# Nanobody changes against a dinitrogenase iron-molybdenum cofactor biosynthesis domain

The target is a dinitrogenase iron-molybdenum cofactor biosynthesis domain-containing protein from Hydrogenothermaceae.

Target sequence: MKVAMPVKPSQDKYLLSSAFGKARFFLIYDLDSDSYEVVENKELSGRDAINLISSKGAKIVITNHIGGGAYRLLNELGLKAYFTESKNKPVDDVIKEYKDGKLKEITPQNFMLIPQHHHHHHRHGNHNH

Starting nanobody, numbered sequentially rather than by an antibody scheme: QVKLEESGGGLVQAGGSLRLSCAASGSISSLIDVGWFRQAPGKEREFVADILLDDGSTYYADSVKGRFTIYRDNYKNTVYLQMNSLKPEDTAVYYCNAEDSRYGVDYWGQGTQVTVSS

Co-folded model of the target and the binder:
Amino acid sequence: MKVAMPVKPSQDKYLLSSAFGKARFFLIYDLDSDSYEVVENKELSGRDAINLISSKGAKIVITNHIGGGAYRLLNELGLKAYFTESKNKPVDDVIKEYKDGKLKEITPQNFMLIPQHHHHHHRHGNHNH
Amino acid sequence: QVKLEESGGGLVQAGGSLRLSCAASGSISSLIDVGWFRQAPGKEREFVADILLDDGSTYYADSVKGRFTIYRDNYKNTVYLQMNSLKPEDTAVYYCNAEDSRYGVDYWGQGTQVTVSS
């Protein structure tokens, strides 16, 4: 079972990136061997990233953020997506949370509701300037 | 290549409010986000809040939801953290952070001290 995550290098570790389609790198973690490979999203494109990680055998995606177009393609290809609210979380901690069943799965039914329930949008950003 | 400068920290009574500012300068066109972390004495640095620059999506740590608001100025390269209903537990050094898609690296500010007295 392989899990893909958008990542960035930090010293001797990888951290979860804040974005999906604009993430430079993806880490493909093999849950059976606890090994991984890192691949480059050269186009900085969510569509290209989904095709790339799928070609590497990923069945699961864990991300802080994902756009609607990228999510629809991920879902069409039969991949599962899980959400985490923290940026810069070490990949090892994210994998542990996944194994412990602590992450919420993104589904077609809840995709539009997650951003609306978990954060403040433009109404506050325009208010205080 | 990117410089982040925090301001707005200080001493405030419990229940009070502060607004932190993070001004970004330099080669900022490829920044993905701007966000805040904090570090209290004897604790690890923890995530506070983040705003994505493309679509304005915001994310918050559970401990600050409903009390803190992150937003950006449309006319400046500045991101604000409005902190309301402050608690002594919010006492920490607050760091501005940004991710750059071009190099896949982070930038950090120098930090600003927030002290909430009981």
């Amino acid at each position: 079972m392989k899990v893909a995550m958008p990542v960035k290098p930090s010293q001797d570790k990888y951290l979860l990136s804040s974005a999906f389609g604009k993430a430079r790198f993806f880490l493909i973690y093999d849950l059976d061997s606890d090994s991984y490979e890192v691949v480059e999203n050269k186009e900085l494109s969510g569509r290209d990233a989904i095709n790339l990680i799928s070609s590497k055998g990923a069945k699961i995606v864990i991300t802080n953020h994902i756009g609607g177009g990228a999510y629809r393609l991920l879902n069409e290809l039969g991949l599962k997506a899980y959400f985490t609210e923290s940026k810069n979380k070490p990949v090892d901690d994210v994998i542990k949370e996944y194994k412990d069943g602590k992450l919420k799965e993104i589904t077609p039914q809840n995709f539009m509701l997650i951003p609306q329930h978990h954060h403040h949008h433009h109404r506050h950003g325009n208010h205080n300037h | 290549q990117v410089k982040l400068e925090e301001s707005g920290g200080g001493l405030v009574q419990a229940g009070g409010s502060l607004r932190l500012s993070c001004a970004a300068s330099g080669s900022i066109s490829s920044l993905i986000d701007v966000g805040w972390f904090r570090q209290a004495p004897g604790k690890e640095r923890e995530f506070v809040a983040d705003i994505l620059l493309d679509d304005g999506s915001t994310y918050y740590a559970d401990s600050v939801k409903g009390r803190f608001t992150i937003y950006r100025d449309n006319y400046k390269n500045t991101v604000y953290l409005q902190m309301n209903s402050l608690k002594p537990e919010d006492t920490a050094v607050y760091y501005c952070n940004a991710e750059d898609s071009r190099y896949g690296v982070d930038y950090w500010g120098q930090g600003t001290q927030v002290t909430v007295s009981s």

Every structure and binding effect here comes from computed models of the complex, not from measurement.

## The CDR2 and CDR3 contacts

Trial 1 combines S57Y and S101N, and is predicted to improve binding. In CDR2, Ser57 only grazes the target's His65, whereas the larger Tyr57 rests against it. In CDR3, Asn101 turns faint contacts into hydrogen bonds with the target's Lys22 backbone and Arg24 (the latter through its own backbone), plus packing against Leu44. The pose shifts, costing the binder its Ile32 contact with Ala19 and its Tyr59 hydrogen bond to His65. Either change could explain the gain, and both enter the reference, the best design so far.

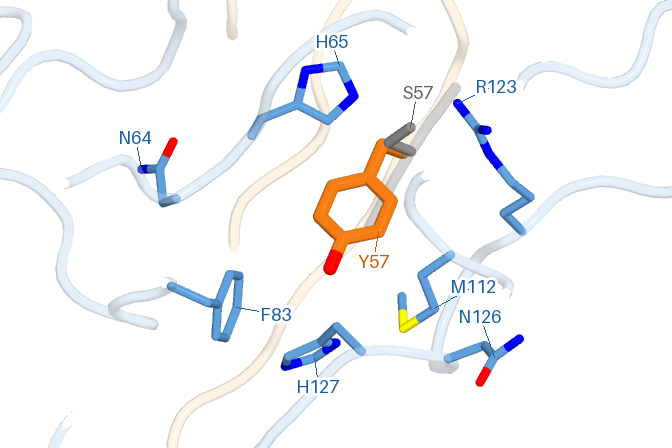
S57Y near the target's Asn64, His65 and Phe83, with the old side chain gray, the new one orange and target residues blue. Here and below, any dashes link polar atoms that lie close in one sampled model; only those that persist from model to model count as bonds in the text.

Trial 2, D106E in CDR3, gives a better predicted binder. Glu106 keeps the aspartate's packing and salt bridge with the target's Lys8 and its hydrogen bond to Asn88, and adds a hydrogen bond to Ser10. The extra methylene probably lets the same charge reach more partners. Glu106 joins the reference.

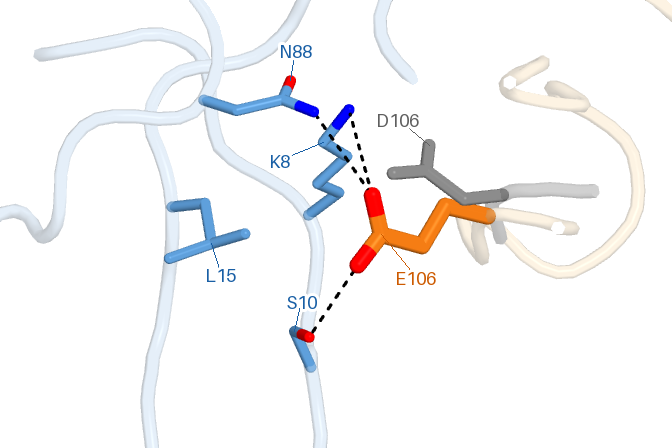
D106E with the target's Lys8, Ser10, Leu15 and Asn88.

Trial 3 pairs Y57R with N101T, and is predicted to impair binding severely. In the current reference, Tyr57 lies against Pro115 and His119 in the target's histidine-rich tail, while Asn101 engages Arg24 and Leu44. Arginine replaces a ring with a flexible cation, and threonine branches close to the backbone. Either might disturb the fit, but the variant yields no reliable complex to inspect.

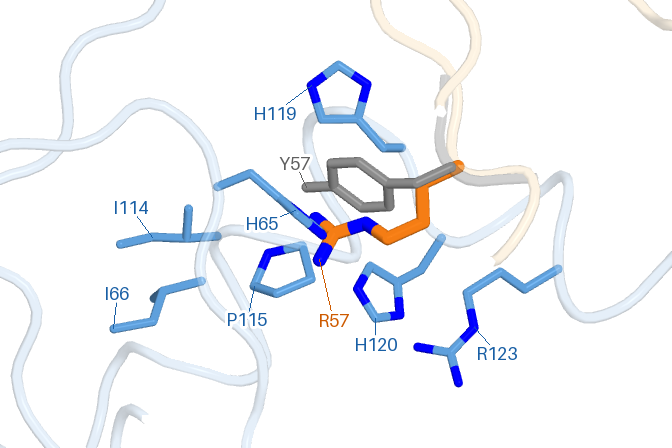
Y57R overlaid on the reference pose, near the target's His65, Pro115 and His119.

With I32A and Y57W, trial 4 is a much poorer predicted binder. Alanine removes most of the CDR1 side chain that leans on the target's Lys22, and tryptophan may be too bulky beside Pro115 and His119. The model cannot place the nanobody with confidence, and the two effects cannot be separated.

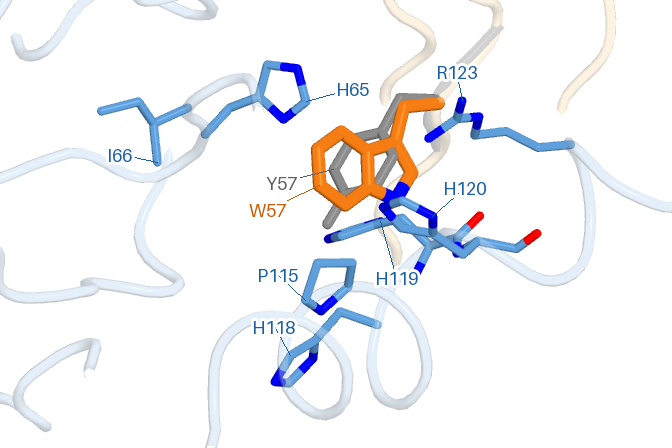
Y57W superimposed on the reference pose, with the target's Pro115, His118 and His119.

Trial 5 makes E106I alone, and predicted binding falls sharply. Isoleucine can neither pair with the charge of the target's Lys8 nor hydrogen-bond through its side chain to Ser10 and Asn88. No dependable pose emerges, which suggests that hydrophobic bulk cannot stand in for the carboxylate.

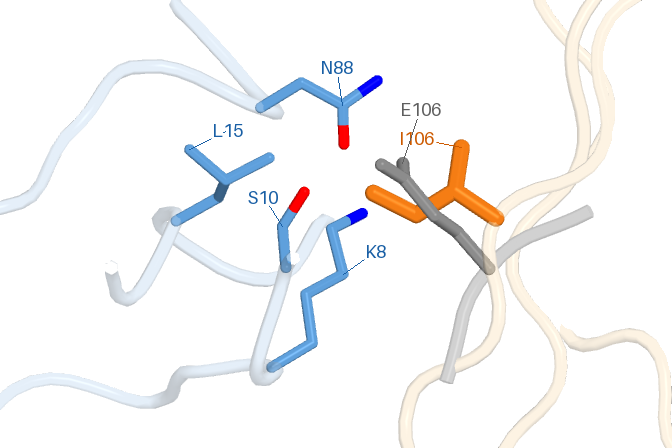
E106I among the target's Lys8, Ser10, Leu15 and Asn88.

D54G and N101D, in trial 6, are predicted to impair binding heavily. Asp54 only brushes the target's Lys22, though a glycine there could loosen CDR2. Asp101 might seem a good match for the target's Arg24, but it lacks asparagine's side-chain hydrogen-bond donor and brings a charge next to Leu44. With no trustworthy pose, both explanations are guesses.

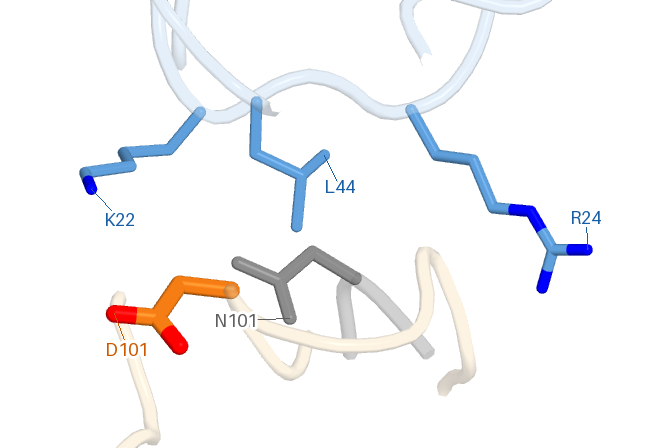
N101D beside the target's Lys22, Arg24 and Leu44.

Trial 7 brings Y59N and R102D, and leaves predicted binding essentially unchanged. The pose shifts, and Asn59 sits against the target's Lys87, which Tyr59 hardly reaches. Position 102 stays in marginal contact with the target's Arg24 despite the charge reversal, so its charge may matter little, unless the two changes offset each other. Neither is kept.

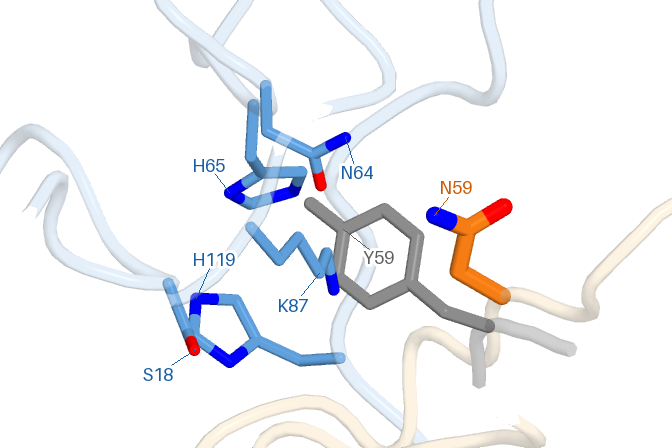
Y59N with the target's Asn64, His65 and Lys87.

Trial 8, L52F with T58V, produces a far poorer predicted binder. Leu52 nestles against the target's His65, where a rigid phenyl ring may not fit. Thr58 has no consistent target contact, although losing its hydroxyl could affect the shape of CDR2. The docking becomes too uncertain to tell which matters.

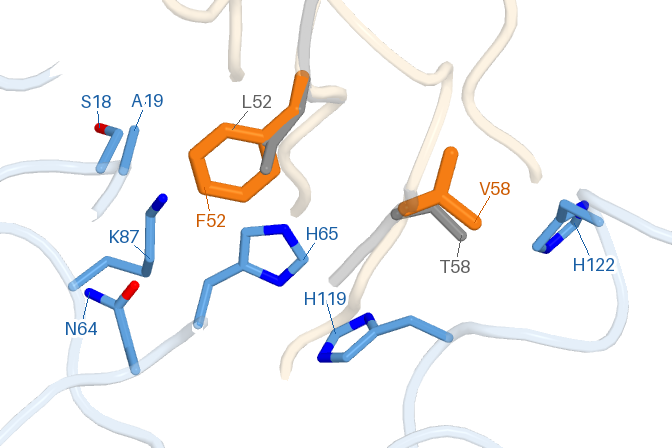
L52F and T58V laid over the reference pose, near the target's Ser18, Ala19 and His65.

## The target's Lys8 and Ser18 region

In trial 9, E106Y is predicted to impair binding greatly, and no convincing complex forms. Tyrosine can hydrogen-bond, but it is bulky and cannot replace the salt bridge to the target's Lys8. Together with the isoleucine result, this points to a need for negative charge at 106.

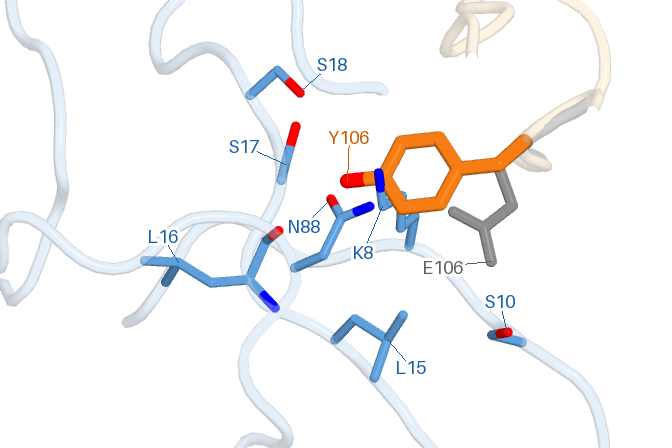
E106Y placed on the reference pose, with the target's Lys8, Ser10, Ser18 and Asn88.

L52K makes trial 10 a poorer predicted binder. Lys52 keeps the contact with the target's His65 and adds hydrogen bonds to Asn64 and the Ser18 backbone. As the pose shifts, the binder's Asp55 and Tyr59 hydrogen-bond to His65, and its Asp33 meets Lys87 while Phe47 loses that contact. These mostly added contacts do not explain the decline. One possibility is the cost of partly burying a positive charge near the target's Lys87.

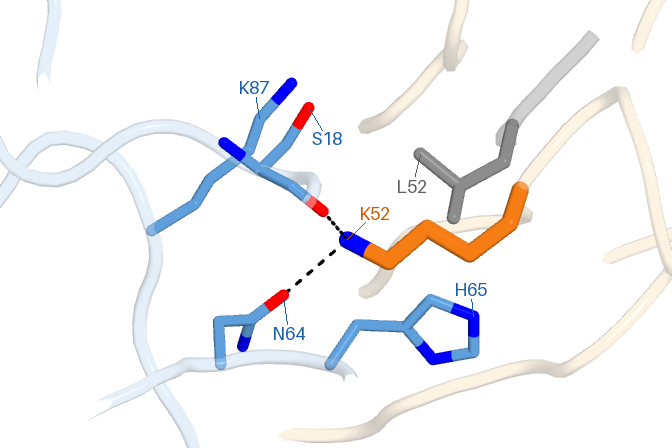
L52K with the target's Ser18, Asn64, His65 and Lys87.

Trial 11 couples Y57R with E106D, and predicted binding is much weaker. The variant, which has no reliable pose, gives up the ring against the target's Pro115 and His119 and shortens the acid that reaches Ser10. Since earlier designs dock with Asp106, arginine is the likelier cause, though it is not isolated.

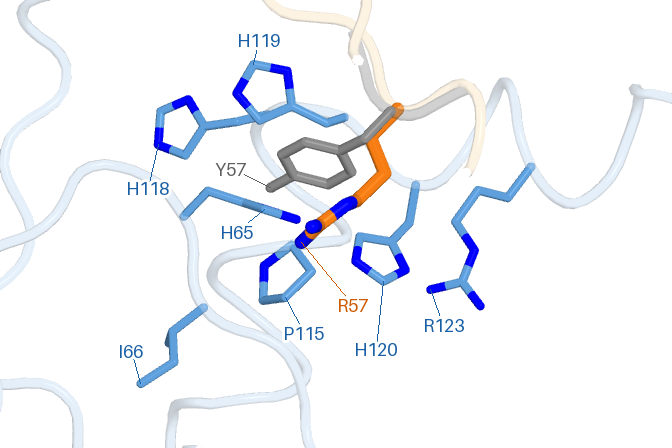
Y57R set onto the reference pose, beside the target's Pro115, His119 and Arg123.

Trial 12 introduces D33P and G104M, giving a far poorer predicted binder. Proline removes the aspartate that hydrogen-bonds to the target's Ser18 and constrains the CDR1 backbone. Gly104 skims the target's Lys8, Pro9, Arg24 and Phe25, where methionine may lack room. The model settles on no credible arrangement, so either could be responsible.

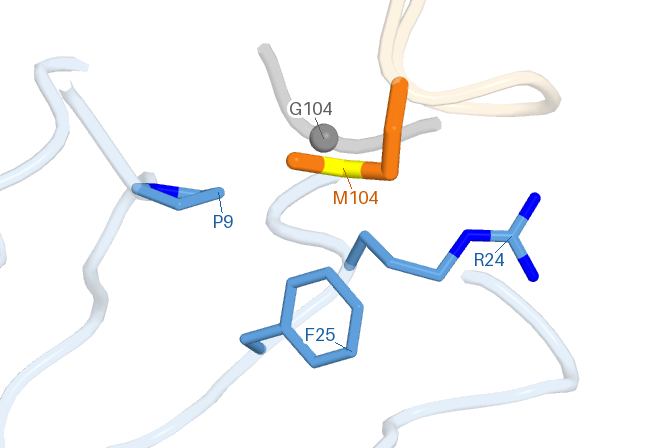
G104M near the target's Pro9, Arg24 and Phe25.

## Around the target's His65, Lys87 and Lys22

Trial 13, L53F with Y59H, is predicted to improve binding. His59 fits against the target's His65 and Lys87, where Tyr59 only grazes the lysine, while neither residue at 53 makes a lasting target contact. The pose shifts: the binder's Leu52 gains contact with Ala19, Asp55 hydrogen-bonds to His65, and Tyr57 leaves Pro115. The smaller ring at 59 may let CDR2 seat better, but an indirect effect of Phe53 cannot be excluded. Both changes enter the reference.

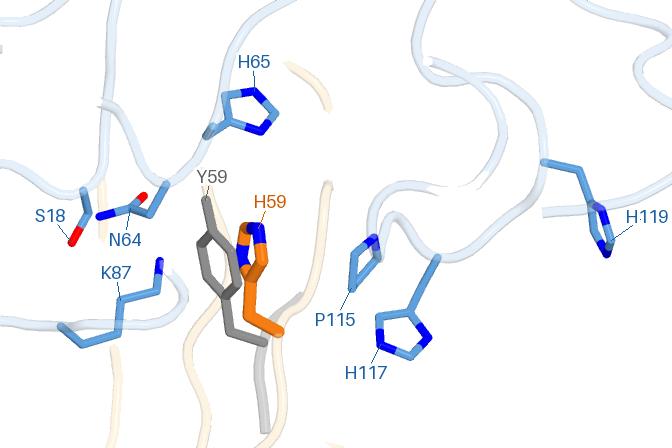
Y59H with the target's Ser18, Asn64, His65 and Lys87.

Trial 14 applies Y57R and H59Y, and is predicted to impair binding drastically. In the reference, Tyr57 now lies against the target's His65 and Gln116 and hydrogen-bonds to the latter, while His59 spans His65 and Lys87. Replacing both leaves the pose unresolved. Every variant with Arg57 has fared badly, though always alongside another change.

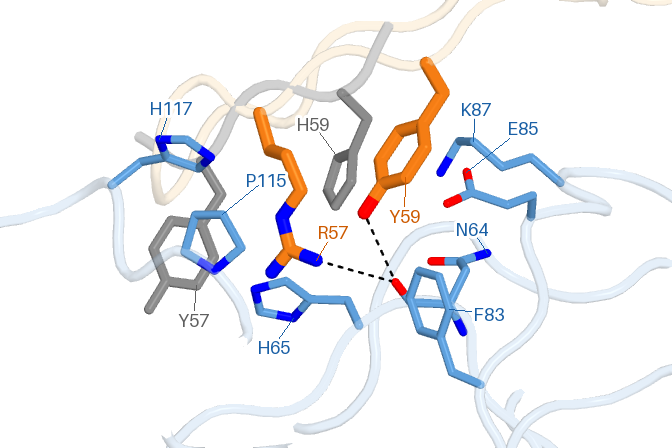
Y57R and H59Y near the target's His65, Phe83, Glu85 and Lys87.

T58D and E99N make trial 15 a much poorer predicted binder, with no dependable placement. Thr58 only just reaches the target's His118. Glu99, in CDR3, forms a salt bridge with the target's Lys8 and hydrogen bonds to Ser17 and the Ser18 backbone. A shorter, neutral asparagine probably cannot maintain that network, although Asp58 may contribute too.

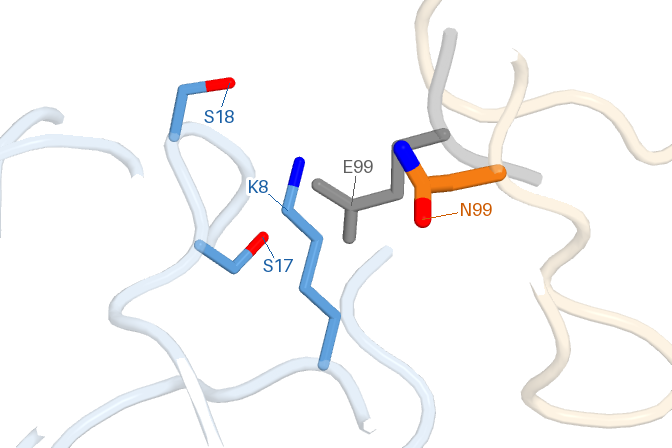
E99N with the target's Lys8, Ser17 and Ser18.

Trial 16 makes only I32L, and predicted binding drops steeply. Leu32 still touches the target's Lys22 and also reaches Ala19, but the pose shifts. The binder's Tyr57 regains Pro115, while Leu52 loses Ala19, and Glu106 loses its packing with Lys8 and its hydrogen bond to Ser10. Isoleucine's branching seems to help position the nanobody, so even its isomer can disturb distant contacts.

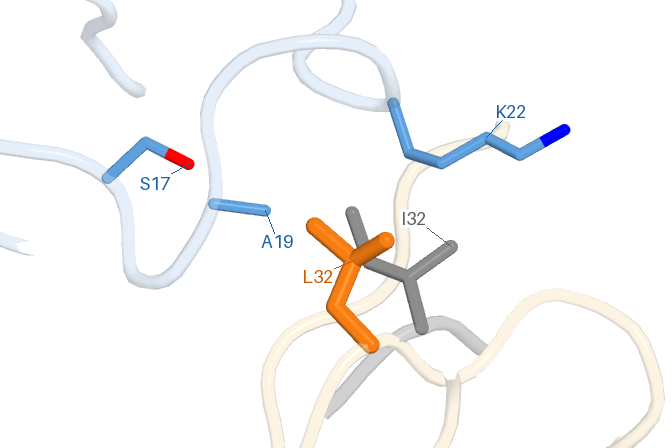
I32L beside the target's Ser17, Ala19 and Lys22.

## What this target wants from a binder

The best design overall comes from trial 13 and carries L53F, S57Y, Y59H, S101N and D106E. It is a far better predicted binder than the start, although its modelled interface is only moderately certain.

Final sequence: QVKLEESGGGLVQAGGSLRLSCAASGSISSLIDVGWFRQAPGKEREFVADILFDDGYTHYADSVKGRFTIYRDNYKNTVYLQMNSLKPEDTAVYYCNAEDNRYGVEYWGQGTQVTVSS

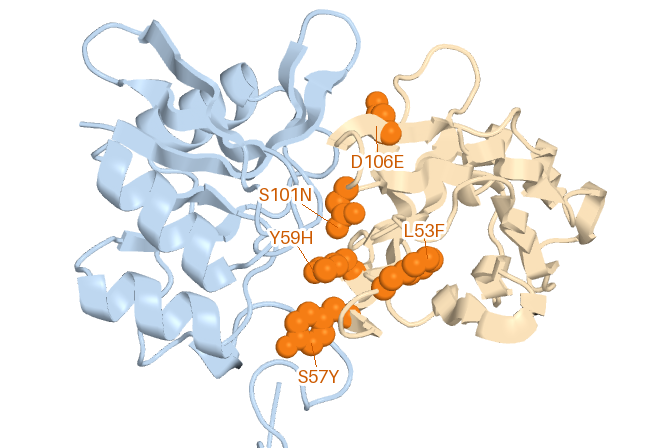
The final complex, with the target pale blue, the binder pale orange and side chains that differ from the start as orange spheres.

The predictions favor acidic side chains facing the target's Lys8. The clearest case is binder position 106, where glutamate also reaches Ser10 and Asn88, and outperforms aspartate, isoleucine and tyrosine. Glu99 appears to play a similar role, and Asp33 and Asp50 supply polar contacts to the target's Ser18 and Lys87.

Around the target's His65, the models favor leucine at 52, tyrosine at 57 and histidine at 59. Near its Lys22, they favor isoleucine at 32 and asparagine at 101. The evidence for 33, 57, 59, 99 and 101 comes only from paired changes, and Asp50 is never varied.

The predictions argue against removing the charge at 106, putting lysine at 52 or swapping Ile32 for leucine, and more tentatively against arginine at 57. They favor keeping these contacts together, since a gain at one position can come with a shifted pose and losses elsewhere.